# Side-chain swaps in an antibody Fv modelled against a putative bacterial endonuclease

A threonine in a β-strand marked the site on this putative bacterial endonuclease, offering both its backbone and its hydroxyl for hydrogen bonding. Around it lay hydrophobic side chains, glutamates and several basic residues. All structures and binding outcomes described here were computed, and none was measured.

Target sequence: MFTVYVLHCPSYNKIYIGFTSDLESRLKSHNIFASKGWTIKFRPWVLIYTEEYTSKAEAMKREKNFKGAKGRAEIWNMIKLRKDN

Starting Fv: VH: DVQLQESGPSLVKPSQTLSLTCSVTGDSIQGIMWSWIRKFPGNRLEYMGYVSPGGSARYNPSLKSRISITRDTSKNQYYLDLNSVTTEDTATYYCANYDLDYWGQGTLVTVSA VL: DIVLTQSPATLSVTPGNSVSLSCRASQSVDIYLHWYQQKSHESPRLLIKYDSQSVSGIPSRFSGSGSGTDFTLSINSVETEDFGMYFCQQSARLIKTFGGGTKLEIK

This is the structural model for those sequences.
């Protein structure tokens, strides 16, 4: 089972798009354990979207689609709909 | 402002399926992950699980395969189904967003013969 | 699973005094611990997020501290509207857990 996921950092208004076979471990890496990489600069990350696939190839295709201009526009629309009080 | 309202039966018999609806008003739910939480007699809170706008869900292992959380974005609603209930499932049920900063009013569901 | 243990179970206080409520996690939750208040017949209300971050509309007499496994909610000069239940909650995992609660009651 593969998960395509989207994170939002409200403080810096950044998004991260990824896919993983282990969402729990990947989120702990982004938010807690990783010591390198771009995402550690913008903690904490909030999980805002997931989709699940049985095929790695389908998950990779979906992640690539999300990273395109249309996909990112969809994500930013989700963020607008998500109230930040 | 966003408002959440739980609805469904207040009494369910053992072995039946408990089915609840969360209706969201004041904004669209299409971009939000949504949760169900319950509070047992004696003030113990249990996070039951979430559903994503994409339709994927994750559940508390304590509920095993008895639970299903689904959504209908066109109706601005999401749903809880809990199968094979027992009296131990008597609780106040809340809908909330994933971050748990917006909660519904709660609905008491009693499981009794 | 991460177990959150709150103490004391009940805390009796005279209005105007200050109190501290404890939450201990069975494993580190880093800063991903949050505090809620719940009064009779109401839904839980978020007081403090991410260990110590303030929440809009919450009185400044509420503050949080700690990290990792040991967390404290402090209420300076308790007011009569503060009586009720208090819960900690962790978000270090996808499936969240709550503490057993502390009842704050008038002495």

Residues were numbered sequentially along each chain, not by an antibody scheme, and those labelled heavy or light belong to the binder.

## 1. Heavy S52L

In the starting design, the first baseline, heavy Ser52 of CDR-H2 lay against target Thr50 and hydrogen-bonded to its backbone. Placed in this baseline, S52L shifted predicted binding very unfavorably. No reliable bound arrangement emerged, probably because leucine lacked the hydroxyl and was too bulky to sit so near the strand.

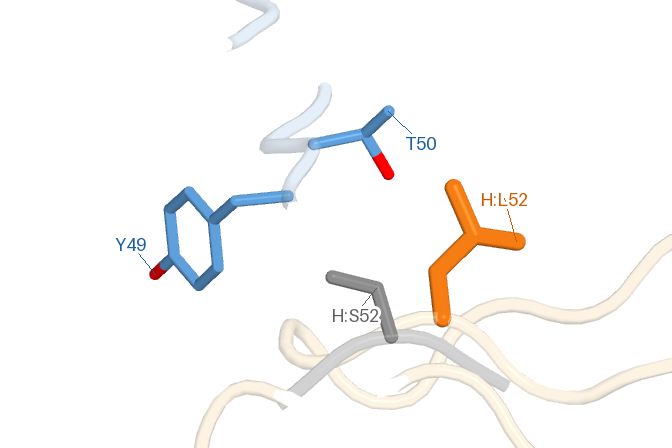
Heavy S52L beside target Tyr49 and Thr50, with the old side chain gray, the new one orange and target residues blue. Each close-up shows one of several predicted models, with close polar atoms joined by dashes; the text goes by what most predictions agree on, which may be fewer bonds.

## 2. Heavy Y50N and light Y32L

Heavy Tyr50 grazed target Leu23, Leu47 and Thr50, while light Tyr32 hydrogen-bonded to target Asn31 and rested on Ile32 and Pro44. The predicted effect of the paired swaps was weaker binding. Heavy Asn50 found no lasting partner, and light Leu32 touched target Asn31 and Pro44 without hydrogen bonds. Losing those bonds plausibly mattered, although neither swap was tested alone.

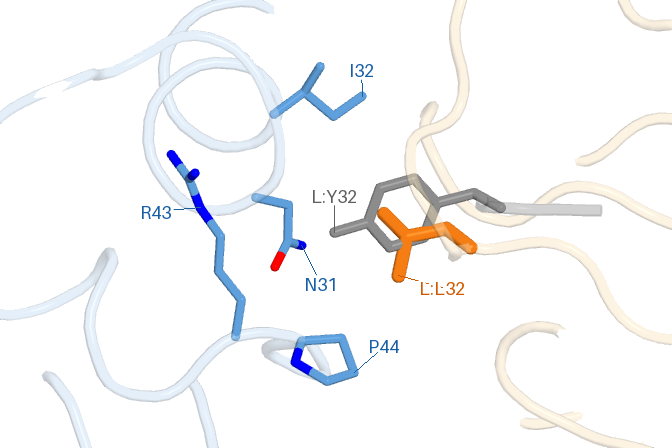
Light Y32L with target Asn31, Ile32, Arg43 and Pro44.

## 3. Light L94V

Light Leu94 of CDR-L3 sat against target helix residues Leu23, Glu24 and Leu27, its backbone hydrogen-bonded to Glu24. The net result of L94V was improved computed binding, and this mutant became the baseline. Valine kept those contacts and added target Leu47, suggesting that a compact, branched side chain fitted the hydrophobic patch better. Elsewhere, heavy Tyr50 replaced heavy Ser56 in a hydrogen bond to target Thr50, and light Asp30 gained a salt bridge with target Arg43.

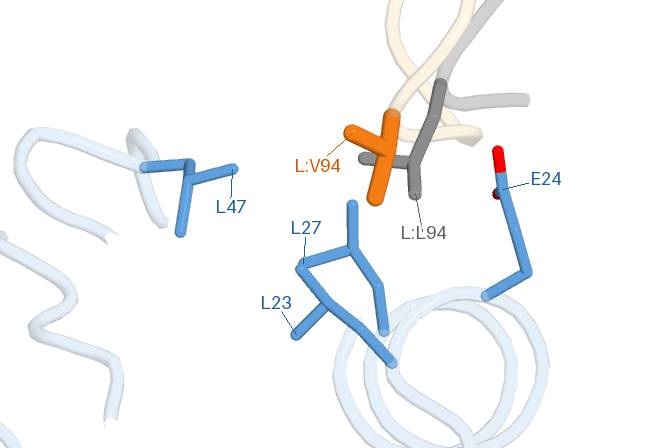
Light L94V with target Leu23, Glu24, Leu27 and Leu47.

## 4. Light S91A and V94L

Light Ser91 had no persistent target contact, whereas light Val94 touched the target helix and Leu47. Relative to the baseline, the two swaps did not appreciably alter the modelled association, and neither was kept. Light Ala91 remained unengaged, and the restored leucine missed target Leu47. The contacts did not explain why reversing the earlier swap carried no clear cost here.

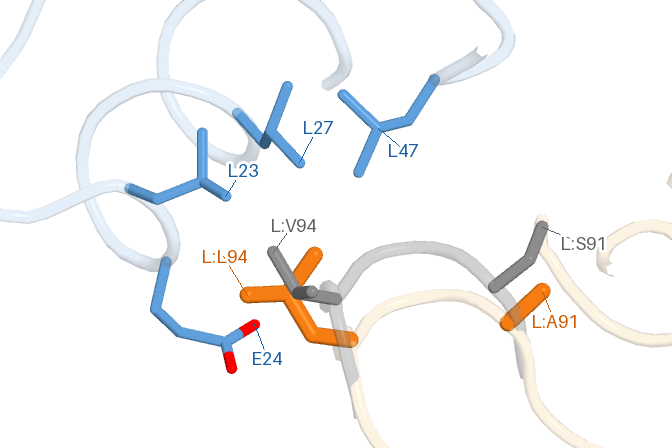
Light V94L and S91A with target Leu23, Glu24, Leu27 and Leu47.

## 5. Heavy R58E

Heavy Arg58 of CDR-H2 formed a salt bridge with target Glu52, hydrogen-bonded to Thr3 and leaned on Leu23. With R58E, the Fv was predicted to grip the target far worse. The mutant could not be placed with confidence, consistent with repulsion between the new carboxylate and target Glu52.

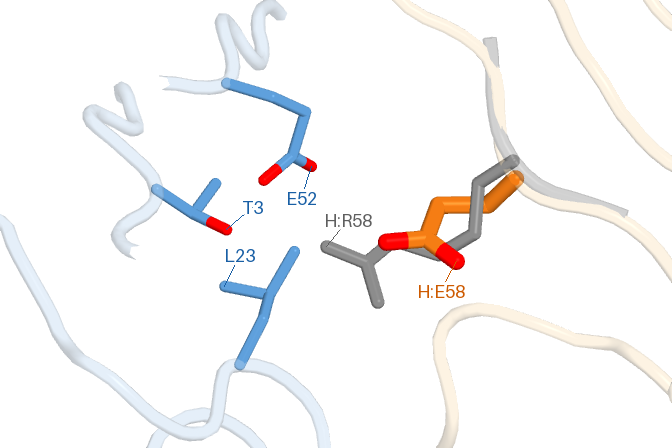
Heavy R58E, overlaid on the baseline pose, with target Thr3, Leu23 and Glu52.

## 6. Light A92I

The backbone of light Ala92 hydrogen-bonded to target Asn31. Introduced into the baseline, A92I shifted computed binding unfavorably. Isoleucine reached target Lys28 and Ile32, but that backbone bond disappeared, as did one between light Ile95 and target Glu24. The extra bulk may have displaced CDR-L3.

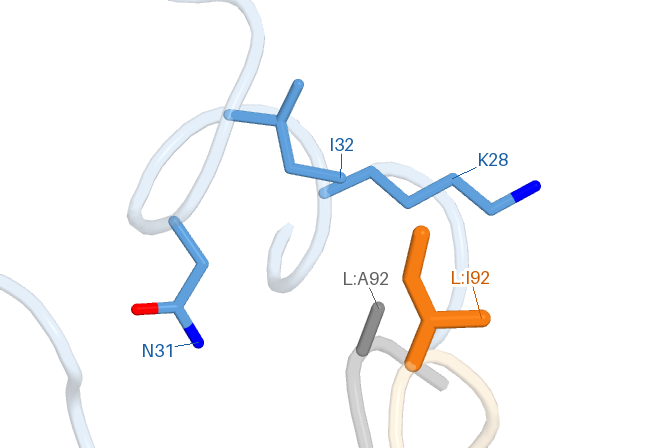
Light A92I with target Lys28, Asn31 and Ile32.

## 7. Heavy R58K

This swap replaced the arginine spanning target Thr3, Leu23 and Glu52. Its expected effect was weaker binding. Lysine retained only the salt bridge to target Glu52, which suggested that arginine's reach and hydrogen-bonding guanidinium mattered alongside its charge.

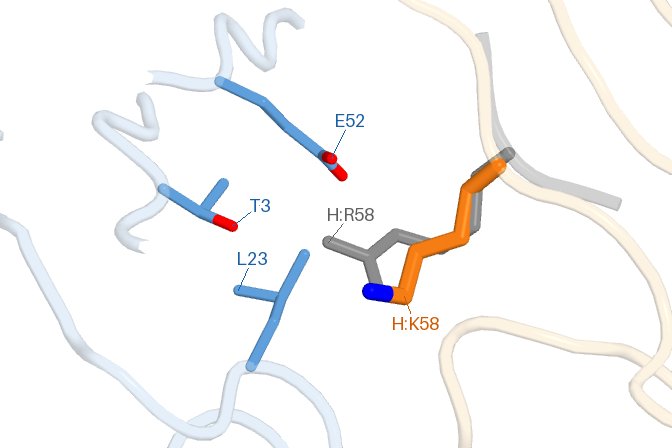
Heavy R58K with target Thr3, Leu23 and Glu52.

## 8. Heavy S56K and light K49M

Heavy Ser56 lightly brushed target Thr50, Glu51 and Glu52, and light Lys49, in the framework, made no regular contact. Together the swaps gave much poorer predicted binding. No dependable complex was obtained. Lysine may have crowded the strand despite the nearby glutamates, but the framework swap could also have been responsible.

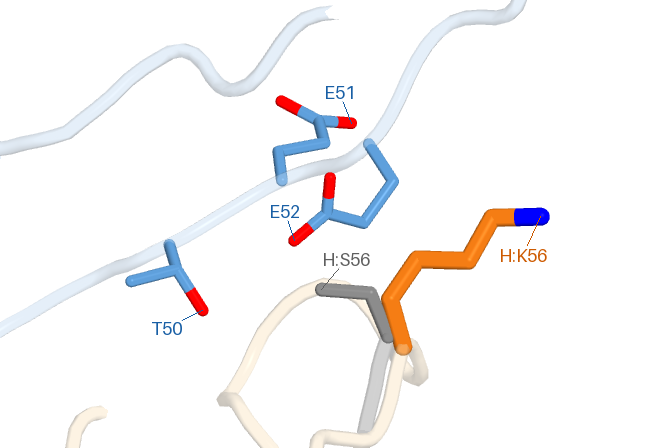
Heavy S56K with target Thr50, Glu51 and Glu52.

## 9. Heavy I32N and G54S

Heavy Ile32 of CDR-H1 lay against target Leu81 and Arg82, while heavy Gly54 of CDR-H2 only just reached target Tyr49. Relative to the baseline, the pair strengthened the modelled association, and both swaps were carried forward. Heavy Asn32 hydrogen-bonded to target Arg82. Heavy Ser54 contacted target Tyr49 and Glu51 and bonded to the Thr50 backbone. Both apparently supplied partners for exposed polar groups, though their contributions were not separated.

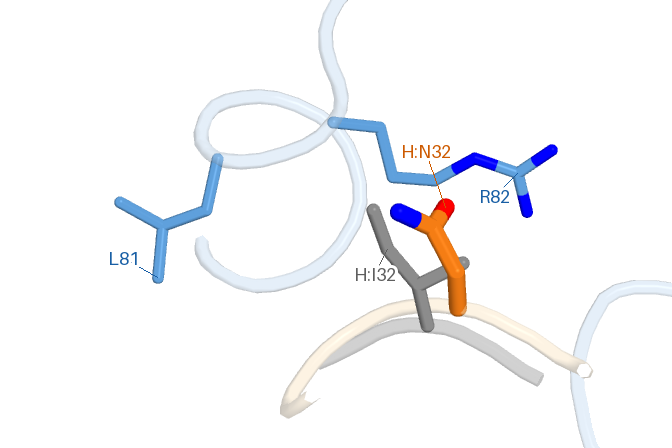
Heavy I32N with target Leu81 and Arg82.

## 10. Light V29L and V94H

Light Val29 skimmed target Ile32, and light Val94 nestled among target Leu23, Glu24, Leu27 and Leu47. With both swaps, the Fv was expected to hold the target far less well. Its placement became uncertain. A polar imidazole probably suited the leucine patch poorly, although an effect of light V29L could not be excluded.

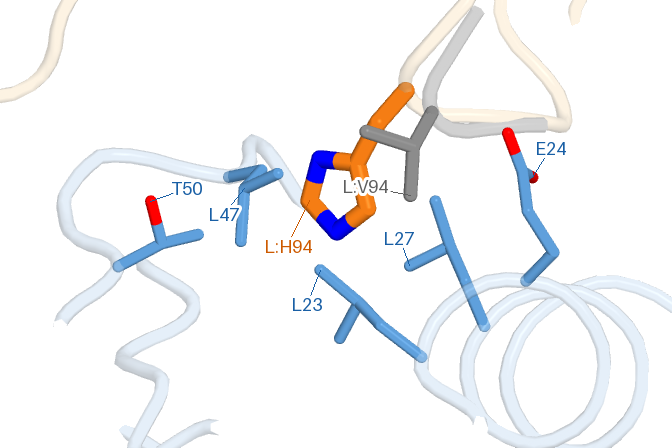
Light V94H, overlaid on the baseline pose, with target Leu23, Glu24, Leu27, Leu47 and Thr50.

## 11. Light R93S

Light Arg93 ran alongside target Glu24 and Lys28. Placed in the baseline, R93S shifted predicted binding favorably and was retained. Serine made only glancing contact with the helix, so the benefit may have come from removing a positive charge beside target Lys28. Light Tyr32 also regained its contact with target Ile32 and its bond to the Asn31 backbone, while the salt bridge to target Arg43 was lost.

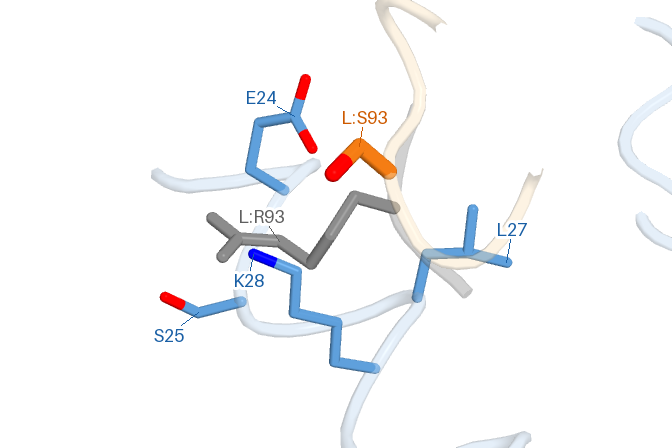
Light R93S with target Glu24, Ser25, Leu27 and Lys28.

## 12. Heavy S54E and light Y32H

Heavy Ser54 engaged target Tyr49, Thr50 and Glu51, and light Tyr32 covered target Asn31, Ile32 and Pro44. The computed effect of swapping both was much weaker binding. No trustworthy pose remained to inspect. Glutamate may have repelled target Glu51, and histidine may have lacked tyrosine's reach.

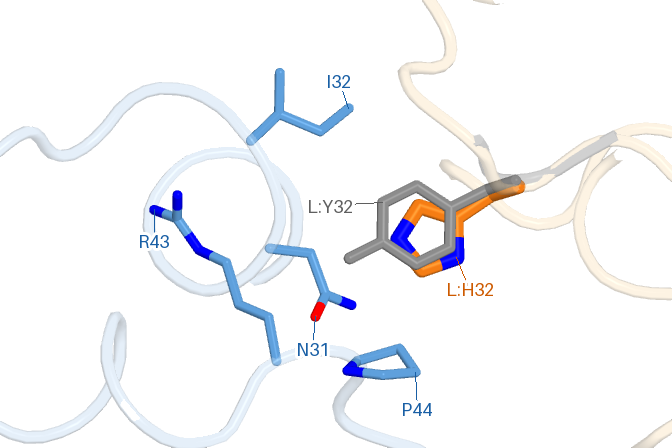
Light Y32H, overlaid on the baseline pose, with target Asn31, Ile32, Arg43 and Pro44.

## 13. Heavy S52Q

Heavy Ser52 still hydrogen-bonded to the backbone of target Thr50. The net result of S52Q was far poorer predicted binding. As with leucine, the complex was ill-defined. Because glutamine can form hydrogen bonds, size seemed the likelier constraint.

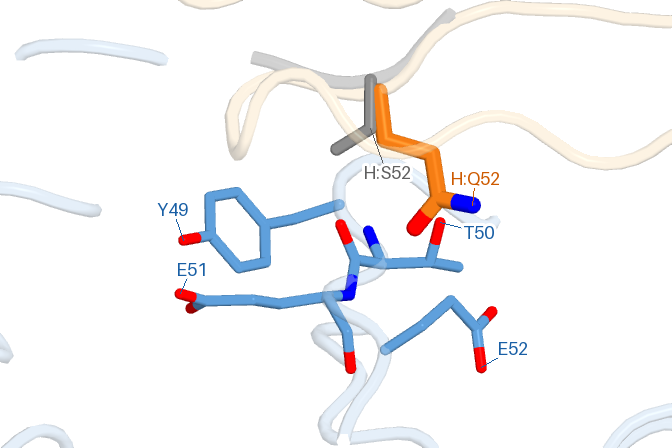
Heavy S52Q with target Tyr49, Thr50, Glu51 and Glu52.

## 14. Heavy S56T

Heavy Ser56 now touched target Glu51 and bonded to the Glu52 backbone. Relative to the baseline, S56T left the modelled association essentially unchanged, and serine was kept. Threonine bonded to the backbone of target Thr50 instead, apparently an even trade.

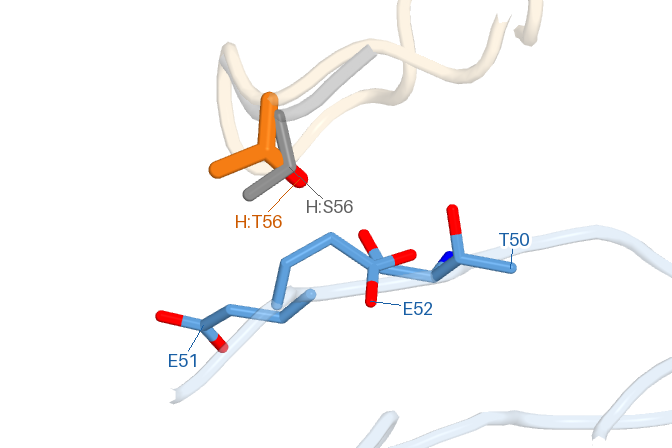
Heavy S56T with target Thr50, Glu51 and Glu52.

## 15. Heavy S52T and R58H

Heavy Ser52 held target Thr50, and heavy Arg58 reached target Thr3, Leu23 and Glu52. With these swaps, the Fv was predicted to grip the target worse. Heavy Thr52 touched target Tyr49 without bonding to Thr50, and heavy His58 offered only a hydrogen bond to target Glu52. Heavy Ser54 also lost its bond to the strand backbone. Either swap could have disturbed the fit of CDR-H2.

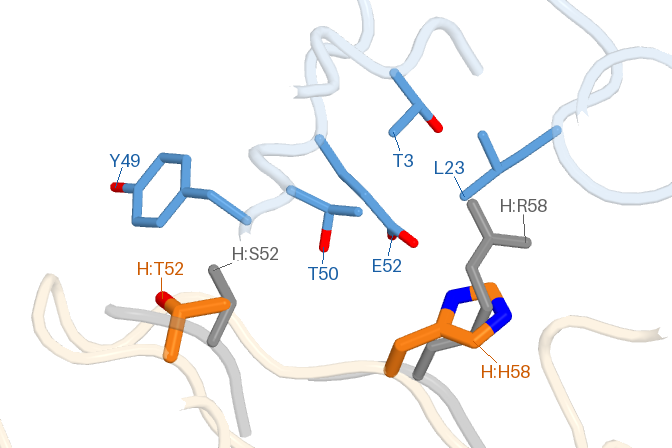
Heavy R58H and S52T with target Thr3, Leu23, Tyr49, Thr50 and Glu52.

## Final design and target preferences

The best design was mutant 11, which combined heavy I32N and G54S with light R93S and L94V. It was predicted to bind far better than the starting Fv, with a confidently modelled interface.

Final Fv: VH: DVQLQESGPSLVKPSQTLSLTCSVTGDSIQGNMWSWIRKFPGNRLEYMGYVSPSGSARYNPSLKSRISITRDTSKNQYYLDLNSVTTEDTATYYCANYDLDYWGQGTLVTVSA VL: DIVLTQSPATLSVTPGNSVSLSCRASQSVDIYLHWYQQKSHESPRLLIKYDSQSVSGIPSRFSGSGSGTDFTLSINSVETEDFGMYFCQQSASVIKTFGGGTKLEIK

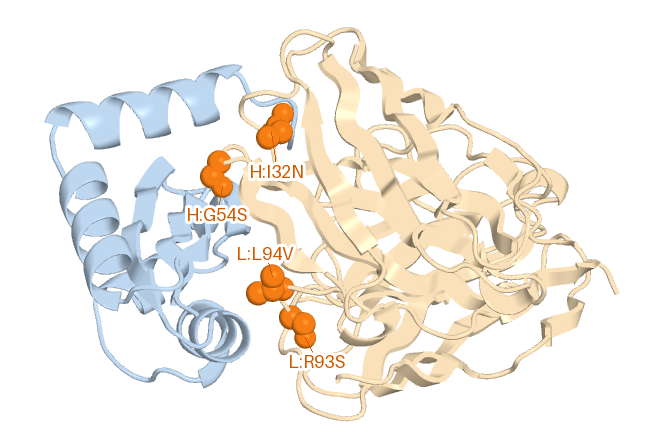
The final complex, with the target pale blue, the binder pale orange and side chains differing from the start as orange spheres.

Along the target strand at Thr50, the predictions favored small hydroxyl side chains: serine at heavy 52 and serine or threonine at heavy 56. Serine at heavy 54 was favored jointly with asparagine at heavy 32, which faced target Arg82. Arginine was preferred at heavy 58, opposite target Glu52. Heavy Met33 and Tyr98 on target Leu47, and heavy Asp99 paired with target Arg82, also carried the interface but were never varied.

On the light chain, the predictions favored a compact hydrophobic residue at 94, a small neutral one at 93 and alanine over isoleucine at 92. Paired swaps also supported keeping light Tyr32. Overall, the modelling argued against bulk where the two backbones approached closely, like charges facing target Glu52 or Lys28 and, more tentatively, a polar ring in the leucine patch.